Pairing a minibinder with a strand of a Photorhabdus khanii outer membrane receptor

An exposed β-strand poses a double chemical problem: its backbone amides and carbonyls need hydrogen-bond partners, while its greasy side chains need cover. The site on this outer membrane receptor protein from Photorhabdus khanii was such a strand, rich in leucine and valine. All structures and binding effects described here are model predictions, not experimental findings.

The target sequence: MTTEPLNAGFDYLIDQTLLPGNLYFSAGARYYSKSYFDAANTLEQGGYTLYDASLSLEMTHGINIKLYGENLGDKKYRVSSFQVGPNTLNMISKSLNVGLDVSVAL

The starting 88-residue minibinder: DSKKYEHTVRAQLFVKDKDDGVIPFIANLKIRMIGNPKKEKLAKKIFKLVLKIFLKLVKKLAKALGYENRKDYIIEGKIIEISYKEIN

A model of the two together, with the target as the first chain:
Amino acid sequence: MTTEPLNAGFDYLIDQTLLPGNLYFSAGARYYSKSYFDAANTLEQGGYTLYDASLSLEMTHGINIKLYGENLGDKKYRVSSFQVGPNTLNMISKSLNVGLDVSVAL
Amino acid sequence: DSKKYEHTVRAQLFVKDKDDGVIPFIANLKIRMIGNPKKEKLAKKIFKLVLKIFLKLVKKLAKALGYENRKDYIIEGKIIEISYKEIN
């Protein structure tokens, strides 16, 4: 049995003529409730919300440009946790990240 | 004339505080160009332009987030992928 996040978001086509092509704005939030990393429920991660947004330009002639941000609230959370002997090992989430994707057909 | 190639460059920059070492954000770049080999010079010009713009944007974002003094932060980068391949 898998736990799915609660999602809310939108994708909006911006009505504009300044730039050639279609300009889309997208934003979303994902809420994950408290969860456990082990069957005995001794290794837990509290609930958290992640926020993302992007701006995409789909141009003619095969040009696509996307500017995005992920984890905009810069939430730190554990993505995995397990014990090795007396030690607990944790893998921590990515920080806030942004990106620029450019695709060109020549 | 039917041959196409895909050139992909992916890079990741880490912007962090020089003194504390805390990483405030990660900046990703992906450039993907699909076309025939005859347009290689144009592809290189586009790559250089996009990279230049990307670096300017990362610096401006770092300033906007309070990392505006270059003495107070560093930018580390790594190349994640460089590939050339023929596609259909």

The binder's second strand paired with target Leu96 to Leu106 through the backbones of Ile26, Asn28, Lys30, Arg32 and Ile34. Its first helix lay over the target's hydrophobic side chains.

The first mutant, Lys39Gln/Phe54Trp, outperformed the start in silico. On the binder's helix, Gln39 kept the lysine's packing and hydrogen bond with target Leu106. Phe54 had reached only target Leu100, whereas the larger indole also covered Leu67, Val98 and Gly99, plausibly because glycine leaves room for a broad ring. This became the parent sequence.

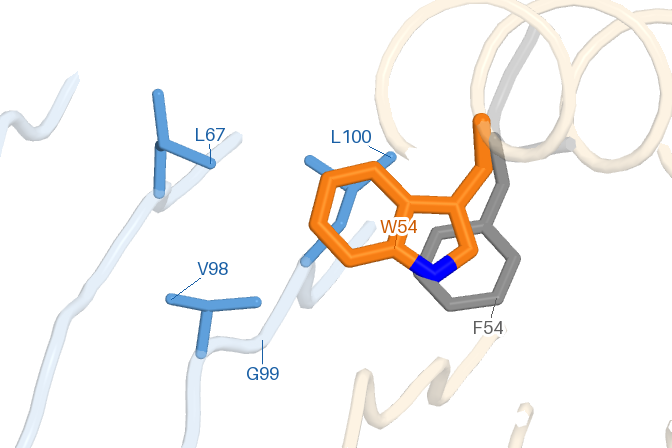
Phe54Trp beside target Leu67, Val98, Gly99 and Leu100, with the old side chain gray, the new one orange and the target blue. Throughout, dashed lines are the polar contacts of just the one model drawn; the text follows the consensus of the predictions, so the two can differ.

Ala27Met/Leu29Trp/Arg32Thr was a large predicted loss. In the pairing strand, Ala27 had grazed target Val98, Leu29 had rested on Leu100, and Arg32 on Ser103. The mutant could not be placed reliably, perhaps because the bulkier residues at 27 and 29 crowded the interface.

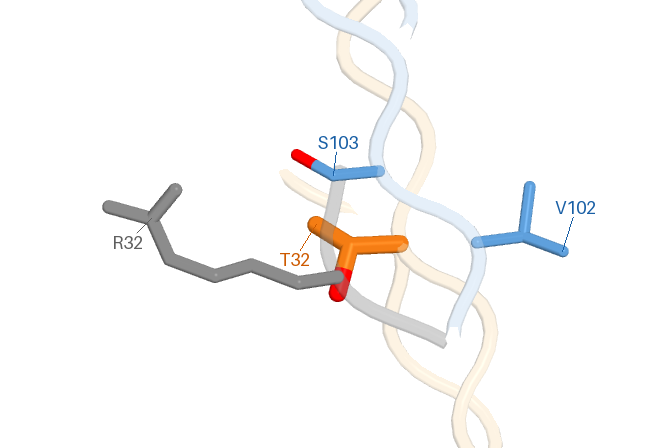
Arg32Thr with target Val102 and Ser103.

Asn28Phe/Trp54His was far less likely to bind, by the model. Binder Asn28 had hydrogen-bonded to target Asn97 and the Val98 backbone, which a phenyl side chain cannot do, and histidine offered less hydrophobic surface than tryptophan. No dependable complex emerged to separate these effects.

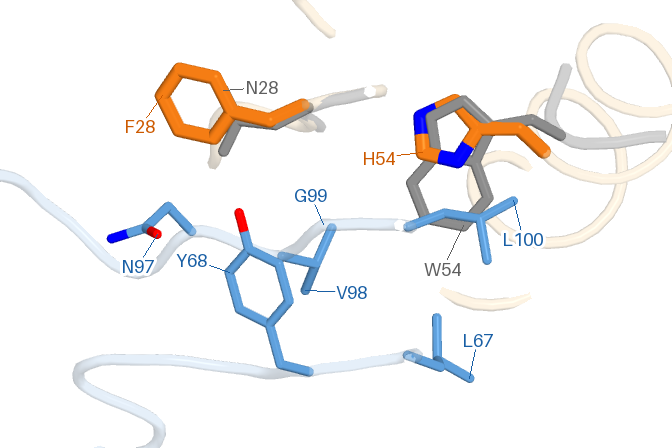
Asn28Phe/Trp54His with target Leu67, Tyr68 and Asn97 to Leu100.

With Leu42Trp/Ile46Met, predicted binding was essentially unchanged, and the parent sequence stayed. Both helix positions loosened their contact with target Leu106, and Gln39 lost its hydrogen bond there. Binder Ile34 gained packing on target Ala105, possibly in compensation.

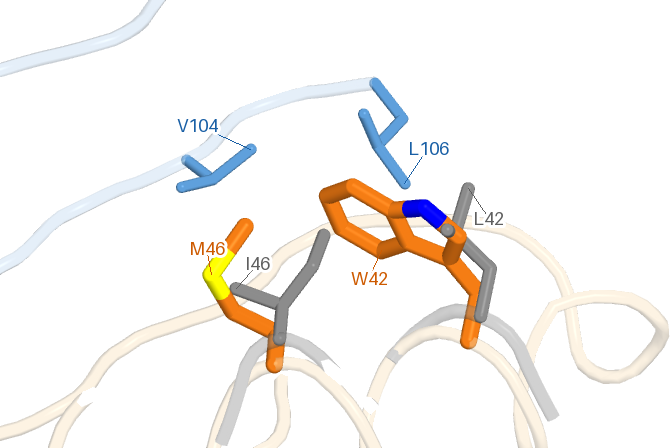
Leu42Trp/Ile46Met with target Val104 and Leu106.

Leu29Met/Val50Ala underperformed in silico. Methionine only brushed target Leu100, where leucine had packed, and alanine fell short of Val102. Binder Asn28 also lost its bond to target Asn97. New packing by binder Ile31 and Met33 apparently did not make up for this.

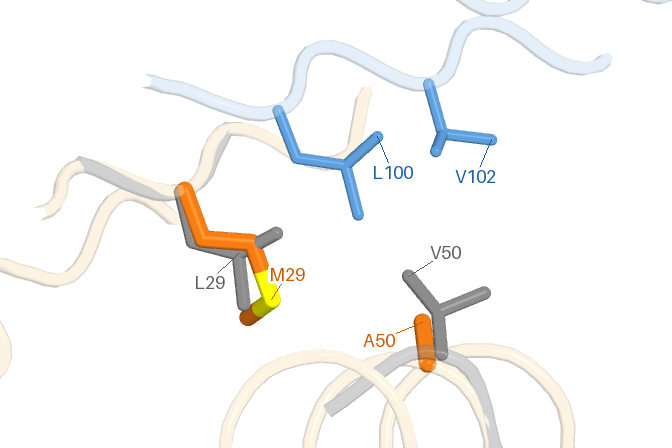
Leu29Met/Val50Ala with target Leu100 and Val102.

Ala27Asn/Gln39Arg was predicted to bind much more weakly. It put a polar amide near target Val98 and a charge where glutamine had met Leu106. The amide may have suited its greasy surroundings poorly, but the placement was too uncertain to tell.

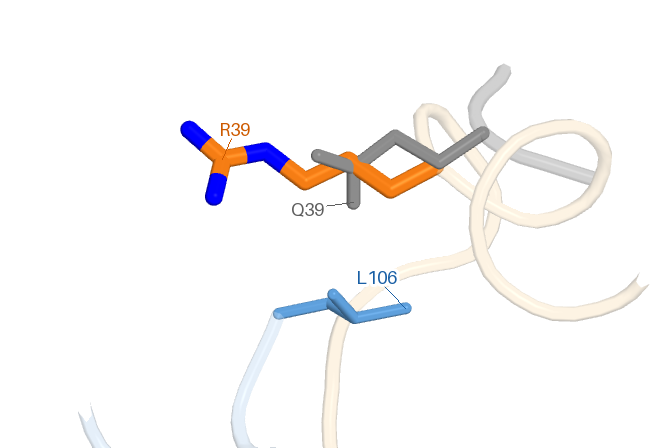
Gln39Arg with target Leu106.

Ala11Lys/Arg32Thr brought a predicted gain and became the parent sequence. Position 11, in the first strand, made no lasting target contact either way. Thr32 kept arginine's backbone bonds to target Val102 and Val104 and its packing on Ser103. Binder Ile23 gained a backbone bond to target Ser95, while Asn28 lost its bond to Asn97. Threonine's preference for β-strands may have helped, though the contacts offered no clear explanation.

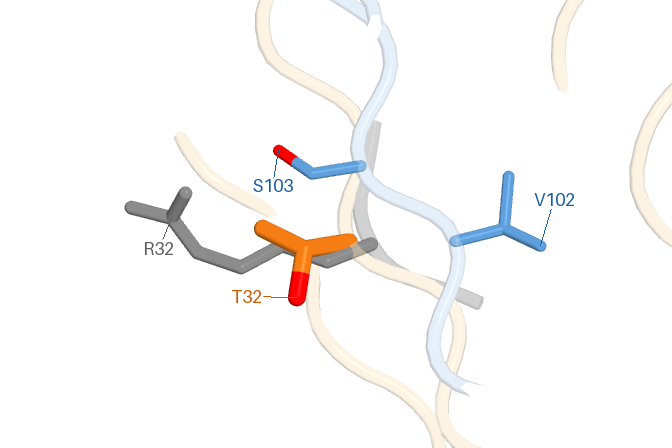
Arg32Thr beside target Val102 and Ser103.

Gln39Lys/Trp54Phe, restoring two original residues, was less likely to bind, by the model. Lys39 met target Leu106 as glutamine had, but Phe54 kept only Leu100, giving up Leu67, Val98 and Gly99. That lost coverage was the likelier cause, despite new packing by binder Ile46 and Val50.

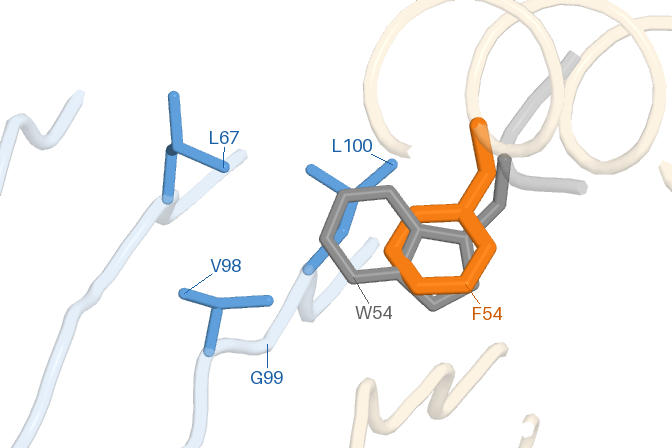
Trp54Phe with target Leu67, Val98, Gly99 and Leu100.

For Asn28Phe/Val50Ile/Trp54His, the result was a predicted loss. Phe28 stayed paired and lay against target Asn97, but lacked the side-chain bond to the Val98 backbone. His54 reached only Leu100. Firmer contact between Ile50 and target Val102 seemingly could not offset these losses.

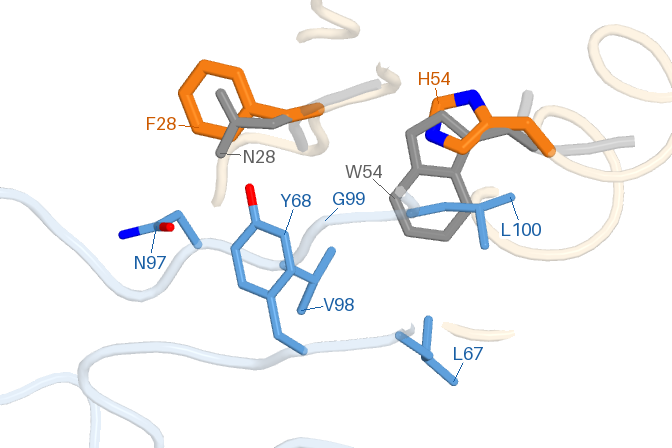
Asn28Phe/Trp54His beside target Leu67, Tyr68 and Asn97 to Leu100.

Lys30Glu/Trp54His/Leu61Arg underperformed badly in silico. Binder Lys30 had lain against target Asp101, where glutamate would bring like charges together. The other changes shrank the ring at 54 and put a charge where Leu61 had covered target Val98. Any of these might explain why no credible complex formed.

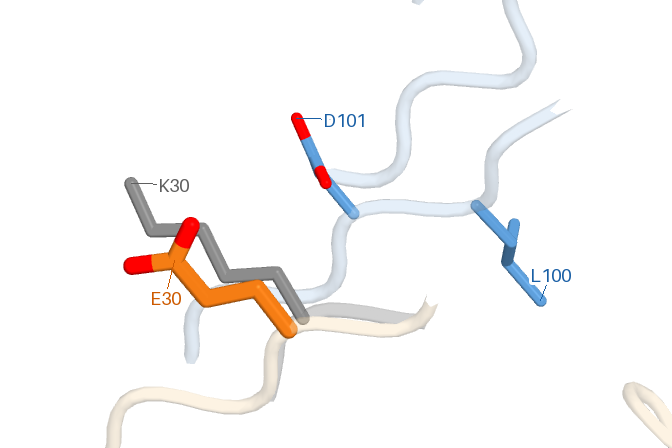
Lys30Glu with target Leu100 and Asp101.

Ala27Tyr/Lys30Asn was also a large predicted loss, with no trustworthy binding mode. Tyrosine may have been too big for alanine's place near target Val98, while asparagine removed the long, positive side chain beside Asp101.

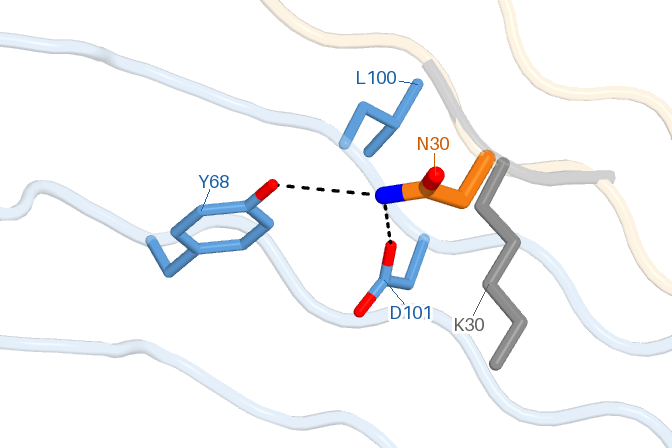
Lys30Asn with target Tyr68, Leu100 and Asp101.

Ile23Glu/Pro24Leu/Glu40Leu was predicted to bind more tightly and became the parent sequence. Where the binder's loop entered the pairing strand, Ile23 and Pro24 had made backbone bonds to target Ser95. Now Glu23 hydrogen-bonded to and packed against that serine, a reasonable match of carboxylate and hydroxyl. Leu24 only skimmed target Asp74 and Ser95, and helix position 40 remained out of steady contact. Binder Lys4 gained a bond to the target Leu106 backbone and Ile26 packed on Asn97, while Leu42 lost its packing. No single change could be credited.

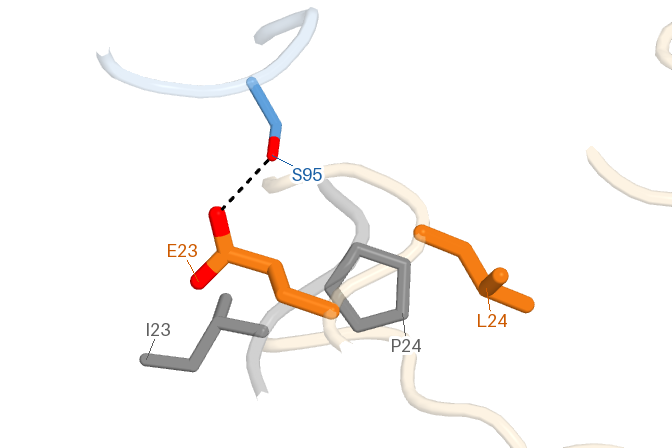
Ile23Glu/Pro24Leu with target Ser95.

Asn28Phe/Ile82Val was much less likely to bind, by the model, and could not be positioned with confidence. Ile82, in the third strand, had made no stable target contact. Suspicion therefore fell on losing asparagine's bond to the target Val98 backbone, although an effect on the binder's fold remained possible.

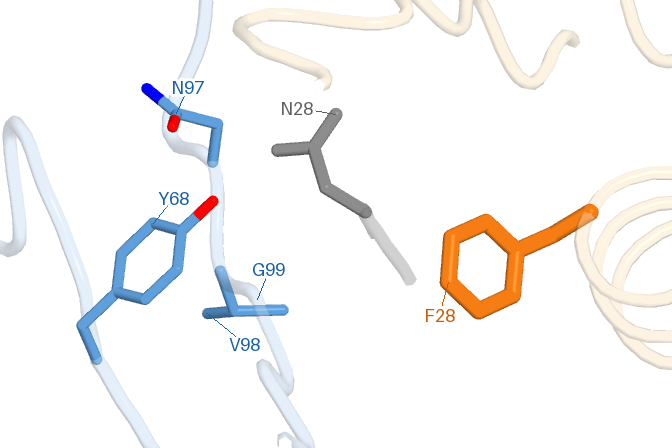
Asn28Phe laid onto the parent's pose, with target Tyr68, Asn97, Val98 and Gly99.

Asn28Phe/Gln39Lys was predicted to bind far more weakly. Backbone pairing at 28 survived, as did packing on target Leu106 at 39. The asparagine's side-chain bond was gone, however, along with the contacts of binder Lys4 and Glu23 at opposite ends of the target strand.

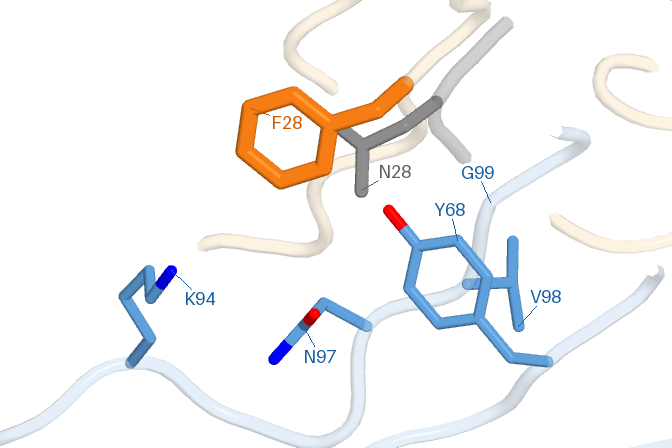
Asn28Phe with target Tyr68, Lys94, Asn97, Val98 and Gly99.

Gln39Lys/Val50Ile/Leu65Ile performed about as well as the parent sequence in silico and was not kept. Lys39 added a bond to the target Leu106 backbone as Lys4 lost its own, Ile50 packed on Val102, and position 65 still just grazed Leu96. Lysine being tolerated here suggested that Phe28 had driven the preceding loss.

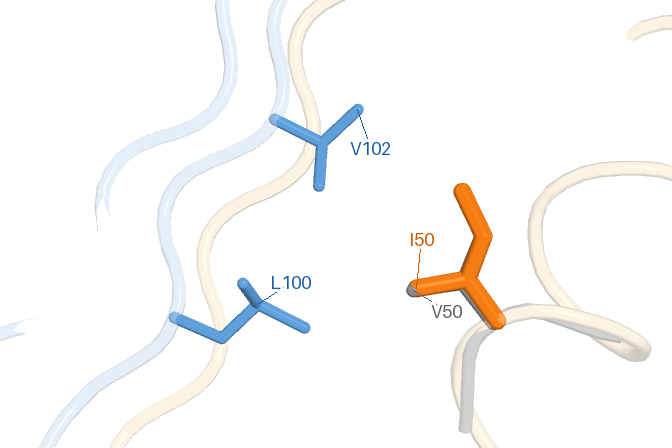
Val50Ile with target Leu100 and Val102.

Leu29Ala/Ile34Leu/Trp54Glu gave a large predicted loss and no reliable complex. Binder Leu29 and Trp54 had both covered target Leu100, so a methyl group and a carboxylate probably left that patch poorly served. The effect of replacing Ile34, which had paired with target Val104 and Leu106, could not be separated.

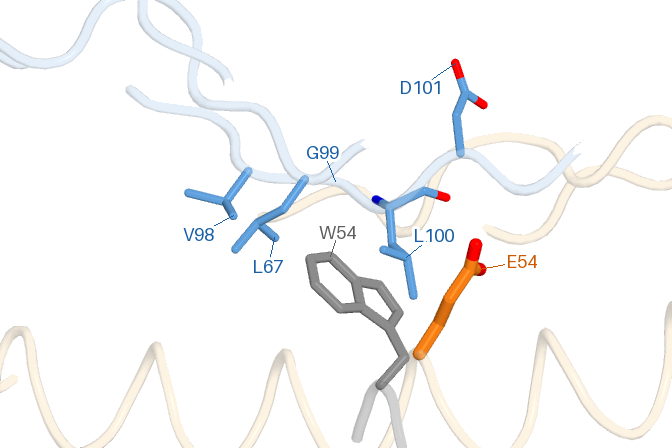
Trp54Glu with target Leu67 and Val98 to Asp101.

Phe25Tyr/Ile26Leu/Met33Ile underperformed by a wide margin in silico. Tyr25 still lay on target Leu96 and Ile33 gained packing on Leu106, but the binder shifted. Leu26 lacked isoleucine's backbone pairing with Leu96, and the Lys4 and Glu23 contacts disappeared. Losing a β-branched residue at 26 may have loosened that end of the strand.

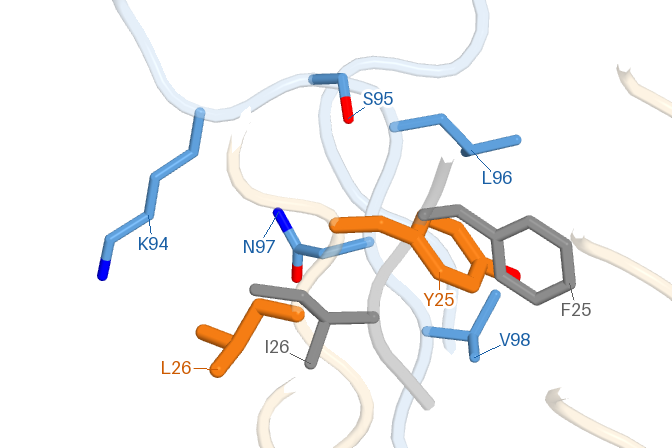
Phe25Tyr/Ile26Leu with target Lys94 to Val98.

The best design carried Ala11Lys/Ile23Glu/Pro24Leu/Arg32Thr/Lys39Gln/Glu40Leu/Phe54Trp. It was predicted to bind far more tightly than the start, with a confidently modelled interface.

The final sequence: DSKKYEHTVRKQLFVKDKDDGVELFIANLKITMIGNPKQLKLAKKIFKLVLKIWLKLVKKLAKALGYENRKDYIIEGKIIEISYKEIN

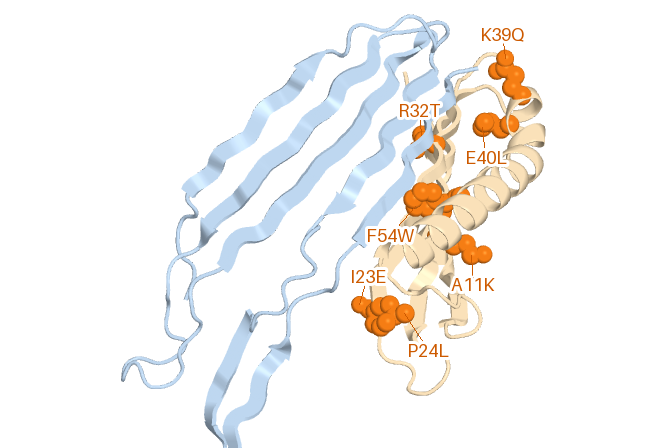
The final complex, with the target pale blue, the binder pale orange and side chains differing from the start as orange spheres.

For this target, the predictions favored unbroken backbone pairing through binder positions 26, 28, 30, 32 and 34, with hydrophobic cover alongside. That meant tryptophan at 54 over target Leu67 and Val98 to Leu100, supported by Phe25, Leu29 and Leu61. The preferred polar partners were Asn28 for the target Val98 backbone, Lys30 beside Asp101, Thr32 by Ser103 and Glu23 at Ser95. Binder position 39 accepted glutamine or lysine, and 42 and 46 seemed forgiving.

The predictions disfavored phenylalanine at 28, smaller or charged residues at 54, anything larger than alanine at 27, replacing Leu29 or Lys30, and changes that unpaired Ile26. Every mutant combined changes, so these preferences remain inferences, best supported where they recurred, as at 27, 28, 29 and 54.